Client: My target is a nuclear transport factor 2 family protein from Flavobacterium: MKIIIKFRFPMSNTIPRTHQDVILQAEIELLKALTNNDKELLEKVIHEDIVYTNENGETFIGRNKLQINDMKVMNITFLEILEREINIFNNVAIVNTLEKRDGTFLGIAFKANYRVTRTWKFYGKRWLLIAASTVLI

My starting nanobody is: QVKLEESGGGLVQAGRSLRLSCAASEHAFSASYMGWFRQAPGKERESVAVIRRIRGITSYADSVKGRFTISRDNAKKTLYLQMNSLKPEDTAVYYCAALSGYSEENFSWGQGTQVTVSS

Folding the sequences together gives this model.
């Protein structure tokens, strides 16, 4: 499991993070917000004009069009990263993961693996998620 | 217009089988998911089975796994629920639904068909 970031912790506790460490922290925050249904945190990490394509090939444009917090329809209760690749292009990062997701769909329990591509962009203070797509494996 | 019409319900002895059908308009049948739901008297509506249009992946409530089979016939635009080994606790009104996205506002429902299972 690779969602835990380790920091070196000496007395001069300002050890610089790599660009990959910053993106990994953003990924951890996003995945925690998804599994906790934390709407406030999601609004802080997802760009308002995000483009999202789900596992059914349906595309949603805009944060207010995302249906990731409708617990009656979809409720992700566990998420494990099996593979992660991070590619950084200046102020843009593209993350590809293989993810195991457990939860309920319309009250029916399911477990599934997804190949996910997420695109992050730096906006001066924070990296924001601007695009994501998922493929059921 | 989105239209869903269930048929095939009725009174049946425990241990026997029924097959429900849901005739769907082209628009309803093109939904990302279709499913069967049921509501027993005095209870909330619950999911029974769901099938995805793409790749035909099915999912079932634990209470019906191994007994019920959901399927679709693309040529007839019809959704089916084969219900085997019926139990009195399967007694309910069964609804067909067409489900787009993950929001209930995008769901379309049929009128329901009664299934009554006697011992």
């Amino acid at each position: 499991m690779k969602i835990i970031i380790k920091f070196r912790f000496p007395m001069s506790n300002t050890i610089p993070r790599t660009h990959q460490d910053v993106i990994l922290q953003a990924e951890i925050e996003l995945l925690k917000a998804l599994t906790n249904n934390d709407k406030e945190l999601l609004e802080k990490v997802i760009h308002e004009d995000i483009v999202y394509t789900n596992e059914n090939g349906e595309t949603f444009i805009g944060r207010n069009k995302l249906q990731i917090n409708d617990m009656k329809v979809m409720n992700i209760t566990f998420l494990e990263i099996l593979e992660r690749e991070i590619n950084i292009f200046n102020n843009v990062a593209i993350v590809n993961t293989l993810e195991k997701r457990d939860g309920t769909f319309l009250g029916i329990a399911f477990k599934a693996n997804y190949r996910v591509t997420r695109t992050w962009k730096f906006y001066g203070k924070r990296w924001l998620l601007i695009a994501a797509s998922t493929v059921l494996i | 217009q989105v239209k869903l019409e269930e048929s095939g319900g009725g009174l049946v002895q425990a241990g026997r089988s029924l097959r429900l059908s849901c005739a769907a308009s082209e628009h309803a049948f093109s939904a990302s998911y279709m499913g069967w739901f049921r509501q027993a008297p005095g209870k909330e509506r619950e999911s029974v089975a769901v099938i995805r249009r793409i790749r035909g992946i099915t999912s079932y409530a634990d209470s019906v796994k191994g007994r019920f089979t959901i399927s679709r016939d693309n040529a007839k635009k019809t959704l089916y629920l084969q219900m085997n080994s019926l139990k009195p606790e399967d007694t309910a009104v069964y609804y067909c639904a067409a489900l787009s996205g993950y929001s209930e506002e995008n769901f379309s429902w049929g009128q329901g068909t009664q299934v009554t299972v006697s011992s």

How does it sit?

Consultant: Structures and binding effects here are all computed, not measured, and numbering is sequential along each chain, not Kabat. In CDR1, S32 hydrogen-bonds to target E58, while Y33 bonds to target N56 and rests on target F105. Framework S47 and CDR2's R55 bond to the target backbone at L106 and L136, respectively. In CDR3, the backbone bonds to target E58 and Q67, while Y102 and F107 cover the target's hydrophobic V73, M74, F105 and L106.

Client: With that as the working design, does predicted binding drop for the G101Q mutant?

Consultant: No, it holds about steady. This CDR3 position loses its backbone bond to target E58, while binder S59 gains contact with target I108, perhaps compensating. We keep glycine.

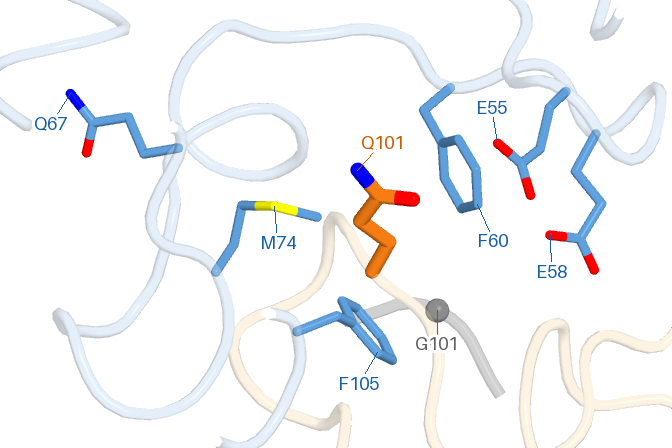
G101Q near target E58 and Q67, with the old side chain gray, the new one orange and target residues blue. Here and below, any dashes link polar atoms that lie close in one sampled model; only those that persist from model to model count as bonds in the text.

Client: What does Y33R+S59T+G101L do to target engagement?

Consultant: It is predicted to be far weaker. Y33's contacts with target N56 and F105 and G101's bond to target E58 are at stake, but no reliable pose emerges to show which substitution hurts.

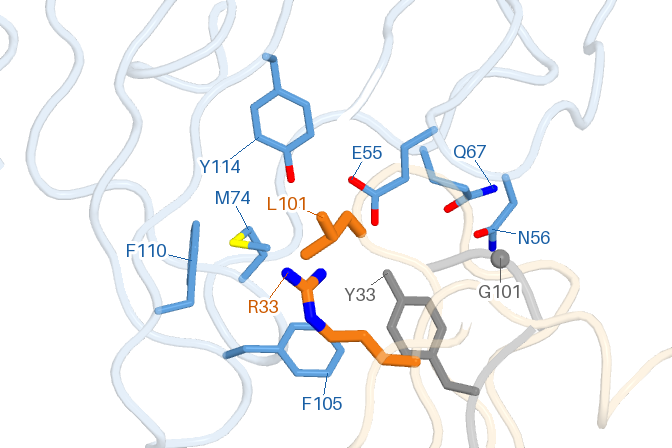
Y33R and G101L near target N56, Q67 and F105.

Client: Would R55M+Y102V+S103Y bind any differently from the working design?

Consultant: Yes, more weakly in the prediction, and its placement is uncertain. Methionine cannot replace arginine's side-chain bond to the backbone of target L136, and valine offers less hydrophobic surface than Y102. Either could contribute.

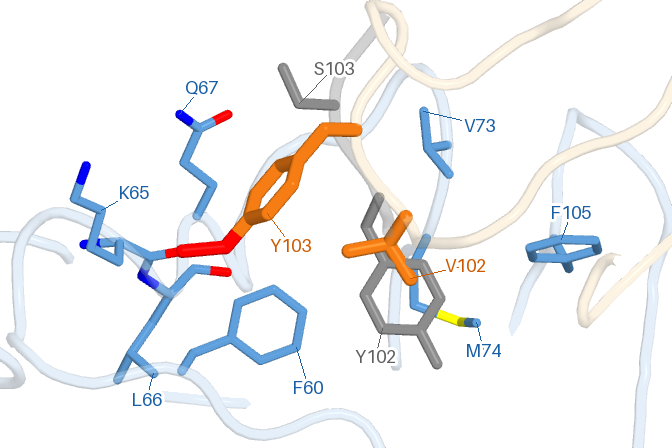
Y102V and S103Y near target Q67, V73 and M74.

Client: Does S32A+Y33R retain, exceed or fall short of the working design's binding?

Consultant: It is predicted to exceed it. These CDR1 positions give up hydrogen bonds to target E58 and N56, though A32 still touches N56 and R33 still meets F105. Binder R52 now bonds to target Y114, R53 to the backbone of target N56, and L99 reaches target F105. The gain may come from these neighbors resettling. Both substitutions enter the working design.

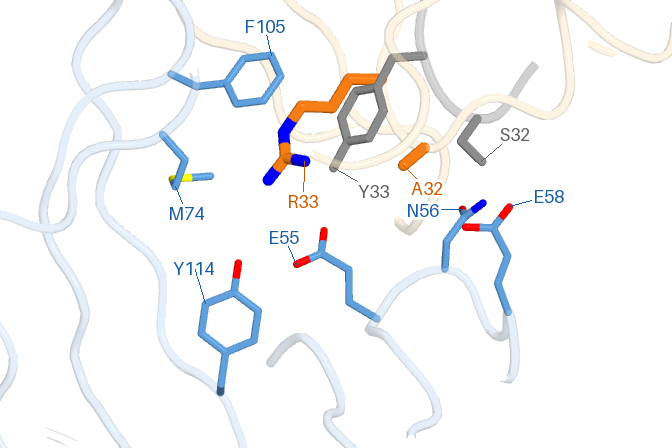
Y33R and S32A near target N56, E58 and F105.

Client: Is A32T+I54K+L99Y a stronger binder or a weaker one?

Consultant: A far weaker one, computationally, with no dependable pose. A32 and I54 lie against target N56, and L99 against target F105 and L106. Larger, more polar replacements may fit poorly, but I cannot single one out.

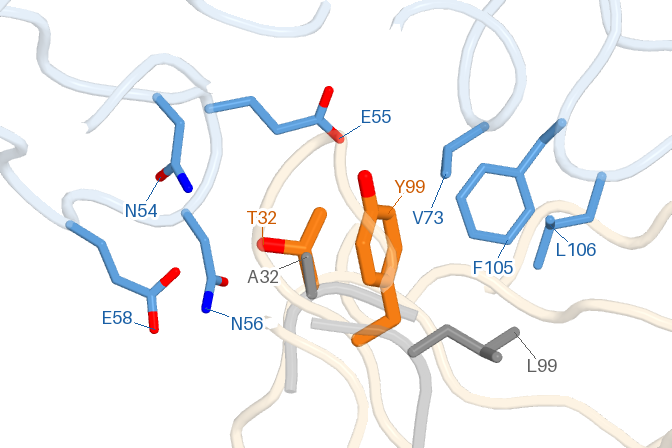
A32T and L99Y near target N56, F105 and L106.

Client: Does binding drop with A32N+R33F+S100N?

Consultant: Yes, the model has it dropping. N32 restores a bond to target E58, F33 keeps contact with target F105, and N100 grazes E58. Binder R53 loses its bond to the backbone of target N56, which may outweigh the additions.

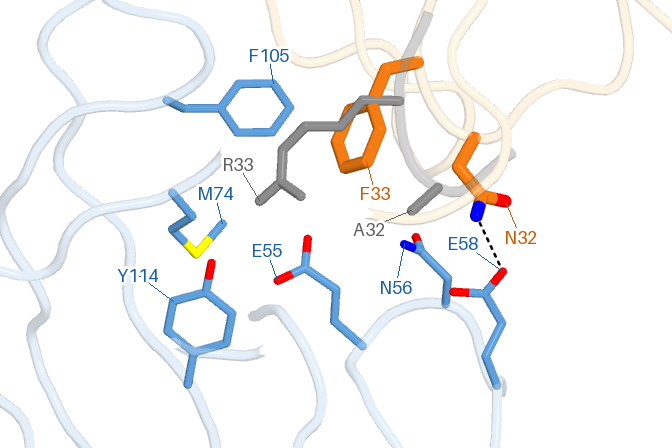
R33F and A32N near target N56, E58 and F105.

Client: What do you predict for R33Y+Y102S+F107I?

Consultant: Probably weaker engagement. Y33 regains its bond to target N56, but S102 loses target M74 and the backbone bond to Q67, while I107 leaves target V73 and only brushes L106. Removing two CDR3 rings plausibly uncovers this hydrophobic patch.

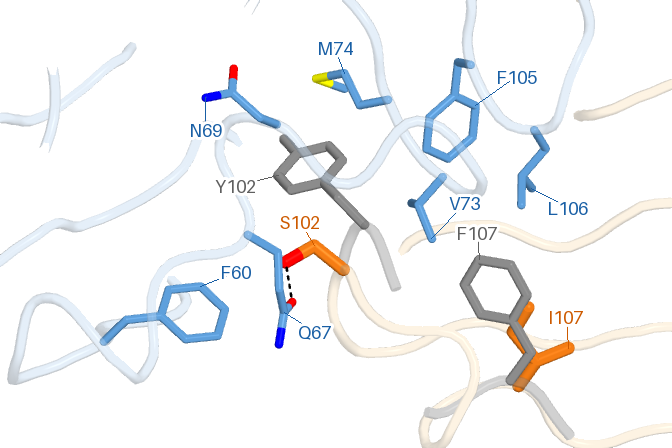
Y102S and F107I near target Q67, V73, M74 and L106.

Client: Would S30D+R52Q+S103Y change binding?

Consultant: Yes, it is expected to weaken. D30 makes no lasting contact, while Y103 bonds to the backbone of target L66 and lies against Q67 and D70. Neutral Q52, however, forfeits arginine's salt bridge to target E55 and bond to Y114, a likely cost.

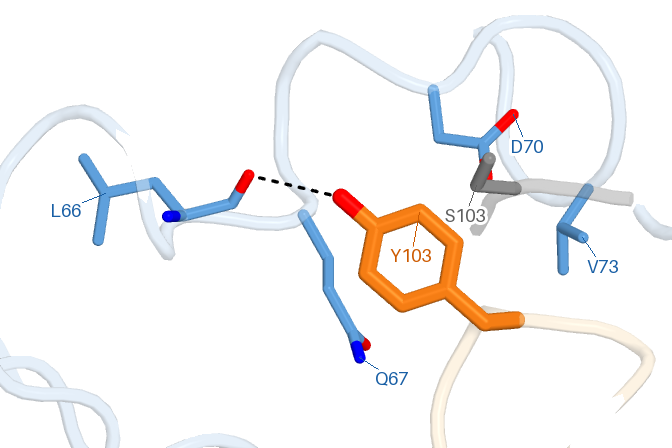
S103Y near target L66, Q67 and D70.

Client: How does R33K+I54P+F107L measure up to the working design?

Consultant: It falls far short in the prediction, and cannot be placed with confidence. The original residues meet target F105, N56, V73 and L106. Proline might distort CDR2, though the other substitutions could matter as much.

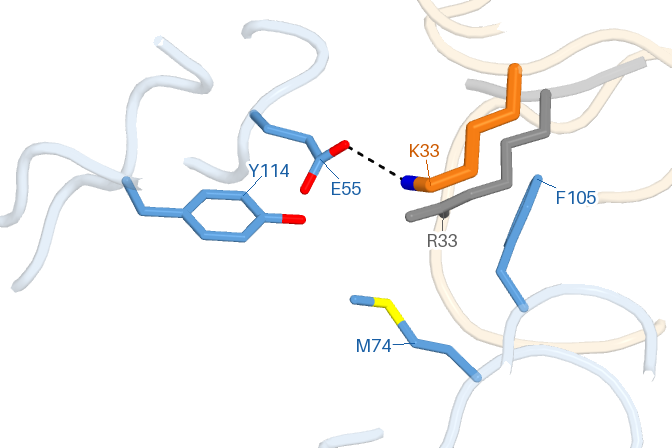
R33K near target E55 and F105.

Client: Stronger or weaker for R53E+S100P+F107H?

Consultant: Far weaker, as modelled, with no trustworthy pose. Glutamate replaces an arginine that bonds to target N56, bringing negative charge toward the target's acidic E55 and E58. Proline constrains CDR3, and histidine is more polar than the ring covering target V73 and L106. All are possible causes.

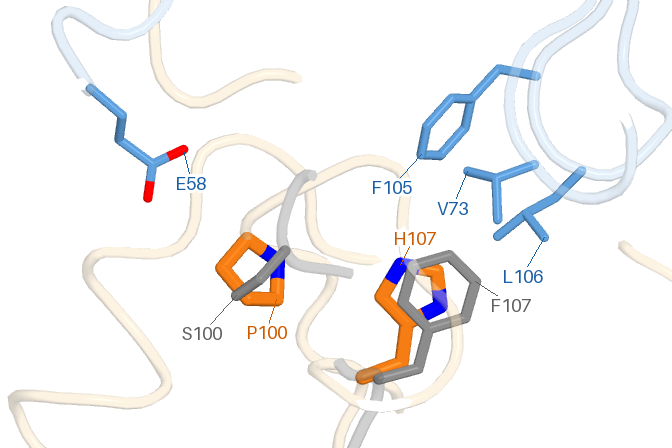
F107H and S100P near target E58, V73 and L106.

Client: Does R33V+L99F lower binding?

Consultant: Yes, predicted binding drops. V33 still touches target F105, and binder V50 gains target I108. But where L99 meets both F105 and L106 on the target, F99 meets only L106, suggesting a poorer fit in these surroundings.

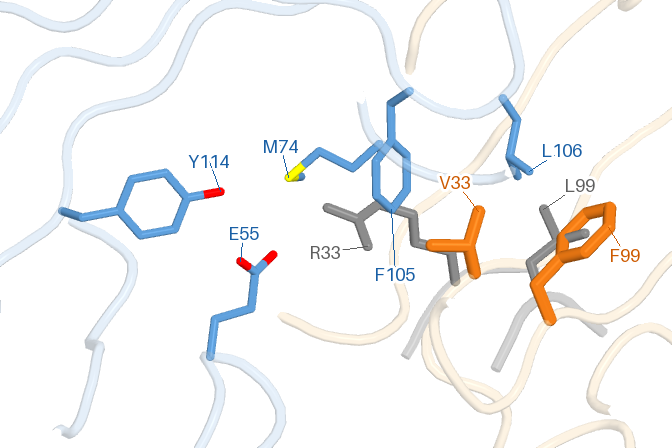
R33V and L99F near target F105 and L106.

Client: What is the consequence of R33V alone?

Consultant: Probably no real change in predicted engagement. Valine keeps the contact with target F105, so a charge seems unnecessary here. Binder R52 trades its bond to target Y114 for one to N56, and R53 loses its bond to that residue's backbone. This points to L99F as the liability in the previous pair. The working design keeps R33.

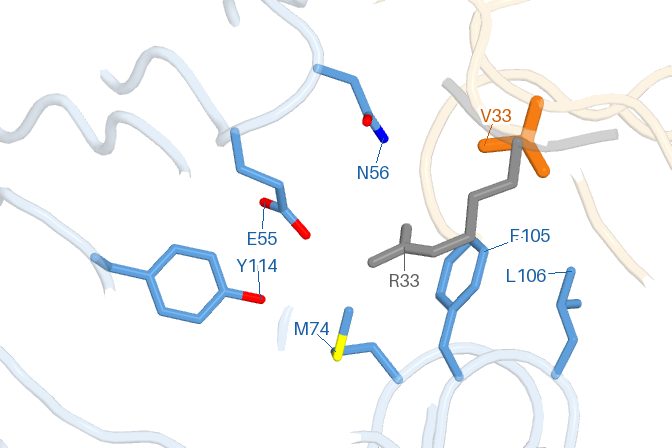
R33V near target N56 and F105.

Client: Would R33L+I57L+Y102W bind differently?

Consultant: Yes, more weakly, by computation. L33 keeps target F105, L57 keeps target L136, and W102 adds F105 to tyrosine's contacts. Binder L99 loses target L106, but the contacts otherwise explain little.

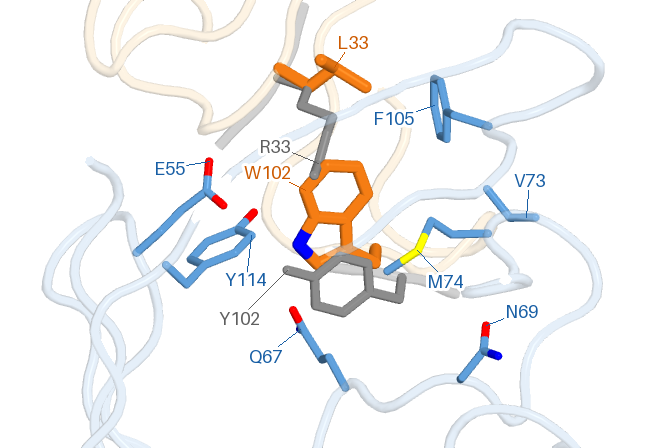
Y102W and R33L near target Q67, M74 and F105.

Client: Does R33Y+S100T+N106G match the working design, beat it or fall short?

Consultant: It is predicted to fall short. Y33 bonds to target E55 and N56, T100 skims target E58, and G106 loses a faint contact with target Q67. Meanwhile, the contacts that binder R52, R53 and L99 gained with S32A+Y33R disappear, so tyrosine's bonds may come at its neighbors' expense.

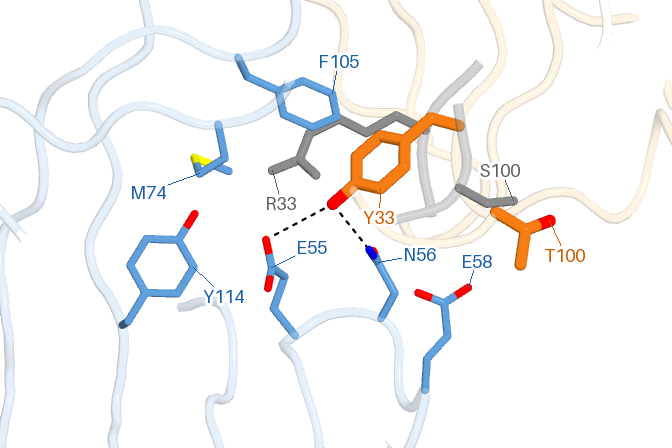
R33Y and S100T near target E55, N56 and E58.

Client: Which describes R52K+Y102S+E104D, stronger or weaker?

Consultant: Far weaker in the model, with no convincing pose. Lysine keeps the charge but may not span target E55 and Y114 as arginine does, and serine removes the ring against target M74. E104 has only marginal contact to lose, with target V73.

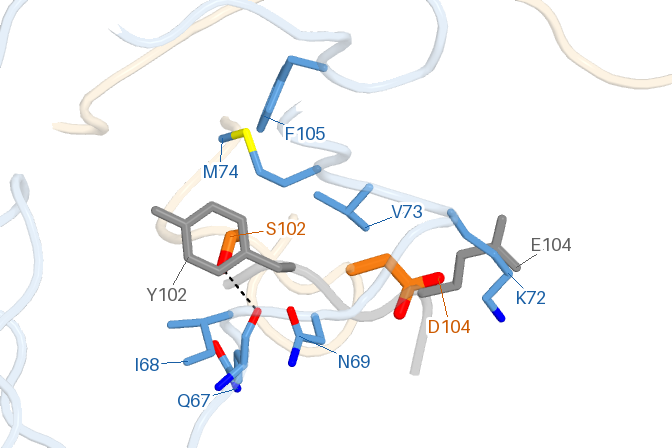
Y102S and E104D near target Q67, V73 and M74.

Client: Does binding fall with R33V+E104Y+F107M?

Consultant: No, it is predicted to climb. Y104 lies against target K72, V73 and L106, and its backbone bonds to target D70. V33 holds target F105, while M107 only skirts L106. Tyrosine may be taking over the patch F107 covered, although nothing isolates its contribution. All three join the working design.

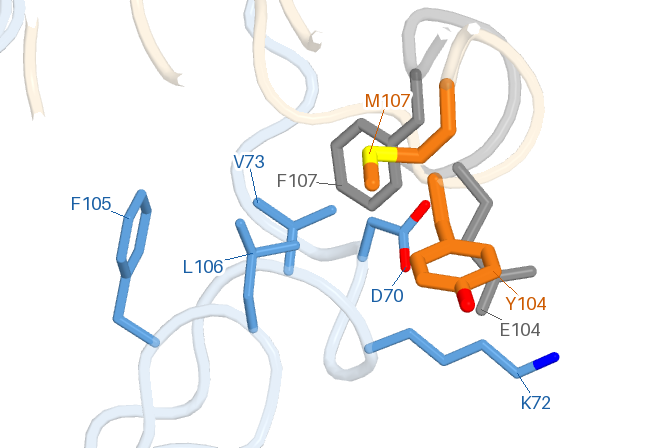
E104Y and F107M near target D70, K72, V73 and L106.

Client: What would L99F do on this background?

Consultant: Probably strengthen engagement. Like leucine, F99 touches target V73 and L106. Binder V33 gains target L106, S47 gains target G107, and G101's backbone bonds to target Q67, although V50 and R52 shed some contacts. L99F appears unfavorable alongside E104 and F107, so their replacement may let the ring fit. We carry it forward.

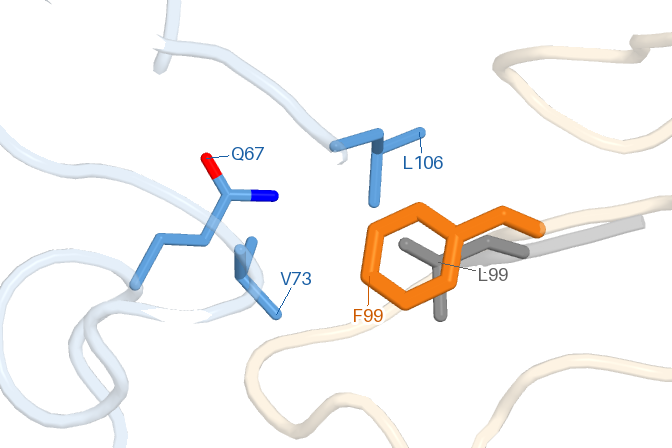
L99F near target Q67, V73 and L106.

Client: Would Y102M make a difference?

Consultant: Yes, modelled binding is weaker. Y102 now lies against target F60, K65, L66 and Q67. Methionine keeps F60 and L66 and reaches the target's Y52, but loses K65 and Q67, and binder G101's bond to Q67 goes too. The broad ring may brace this loop. We keep tyrosine.

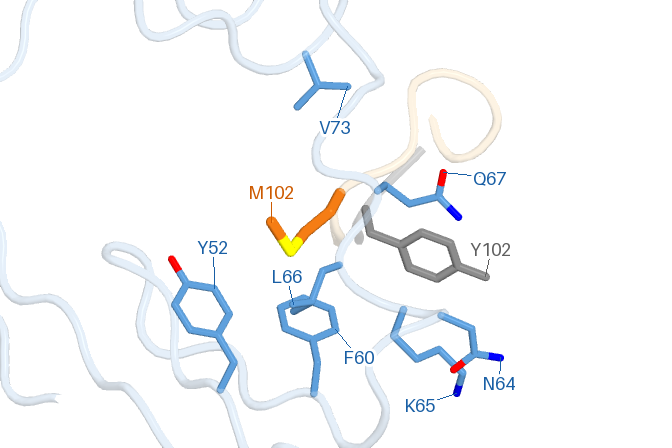
Y102M near target F60, K65, L66 and Q67.

Client: Which design is best overall?

Consultant: S32A+Y33V+L99F+E104Y+F107M, which has a confidently modelled interface and is predicted to bind far better than the start: QVKLEESGGGLVQAGRSLRLSCAASEHAFSAAVMGWFRQAPGKERESVAVIRRIRGITSYADSVKGRFTISRDNAKKTLYLQMNSLKPEDTAVYYCAAFSGYSYENMSWGQGTQVTVSS

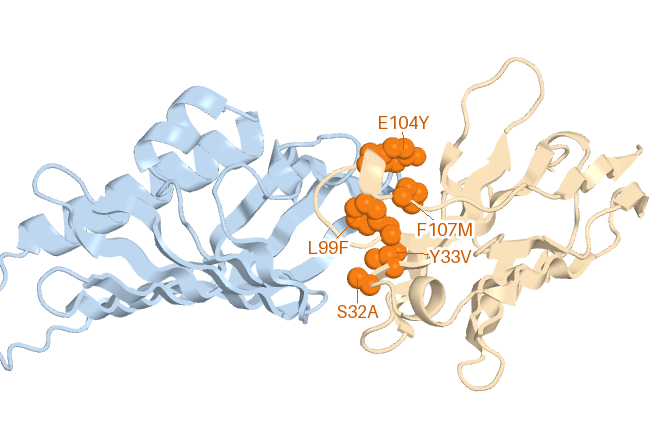
The final complex, target pale blue and binder pale orange, with side chains that differ from the start as orange spheres.

Client: So what does this target want from a binder?

Consultant: The predictions favor hydrophobic cover for target V73, F105 and L106, supplied by V33 and, given suitable neighbors, F99. They favor tyrosine at binder 102, against target F60 and K65 through Q67, and at 104, beside target K72. CDR3 backbone bonds to target E58, Q67 and D70 accompany that packing.

Around target E55 and N56, they favor R52 for its salt bridge and hydrogen bond, with small A32 and nonpolar I54 alongside. Binder S47 and R55 retain their bonds to the target backbone, and V50 and I57 cover target I108 and L136.

They disfavor methionine at 102. Other replacements there, losing R52 or R53, and proline at 54 or 100 also look risky, though only on evidence from combined substitutions. Extra hydrogen bonds from positions 32 and 33 bring no evident predicted benefit, and a larger ring at 99 is favored only once the surrounding CDR3 suits it.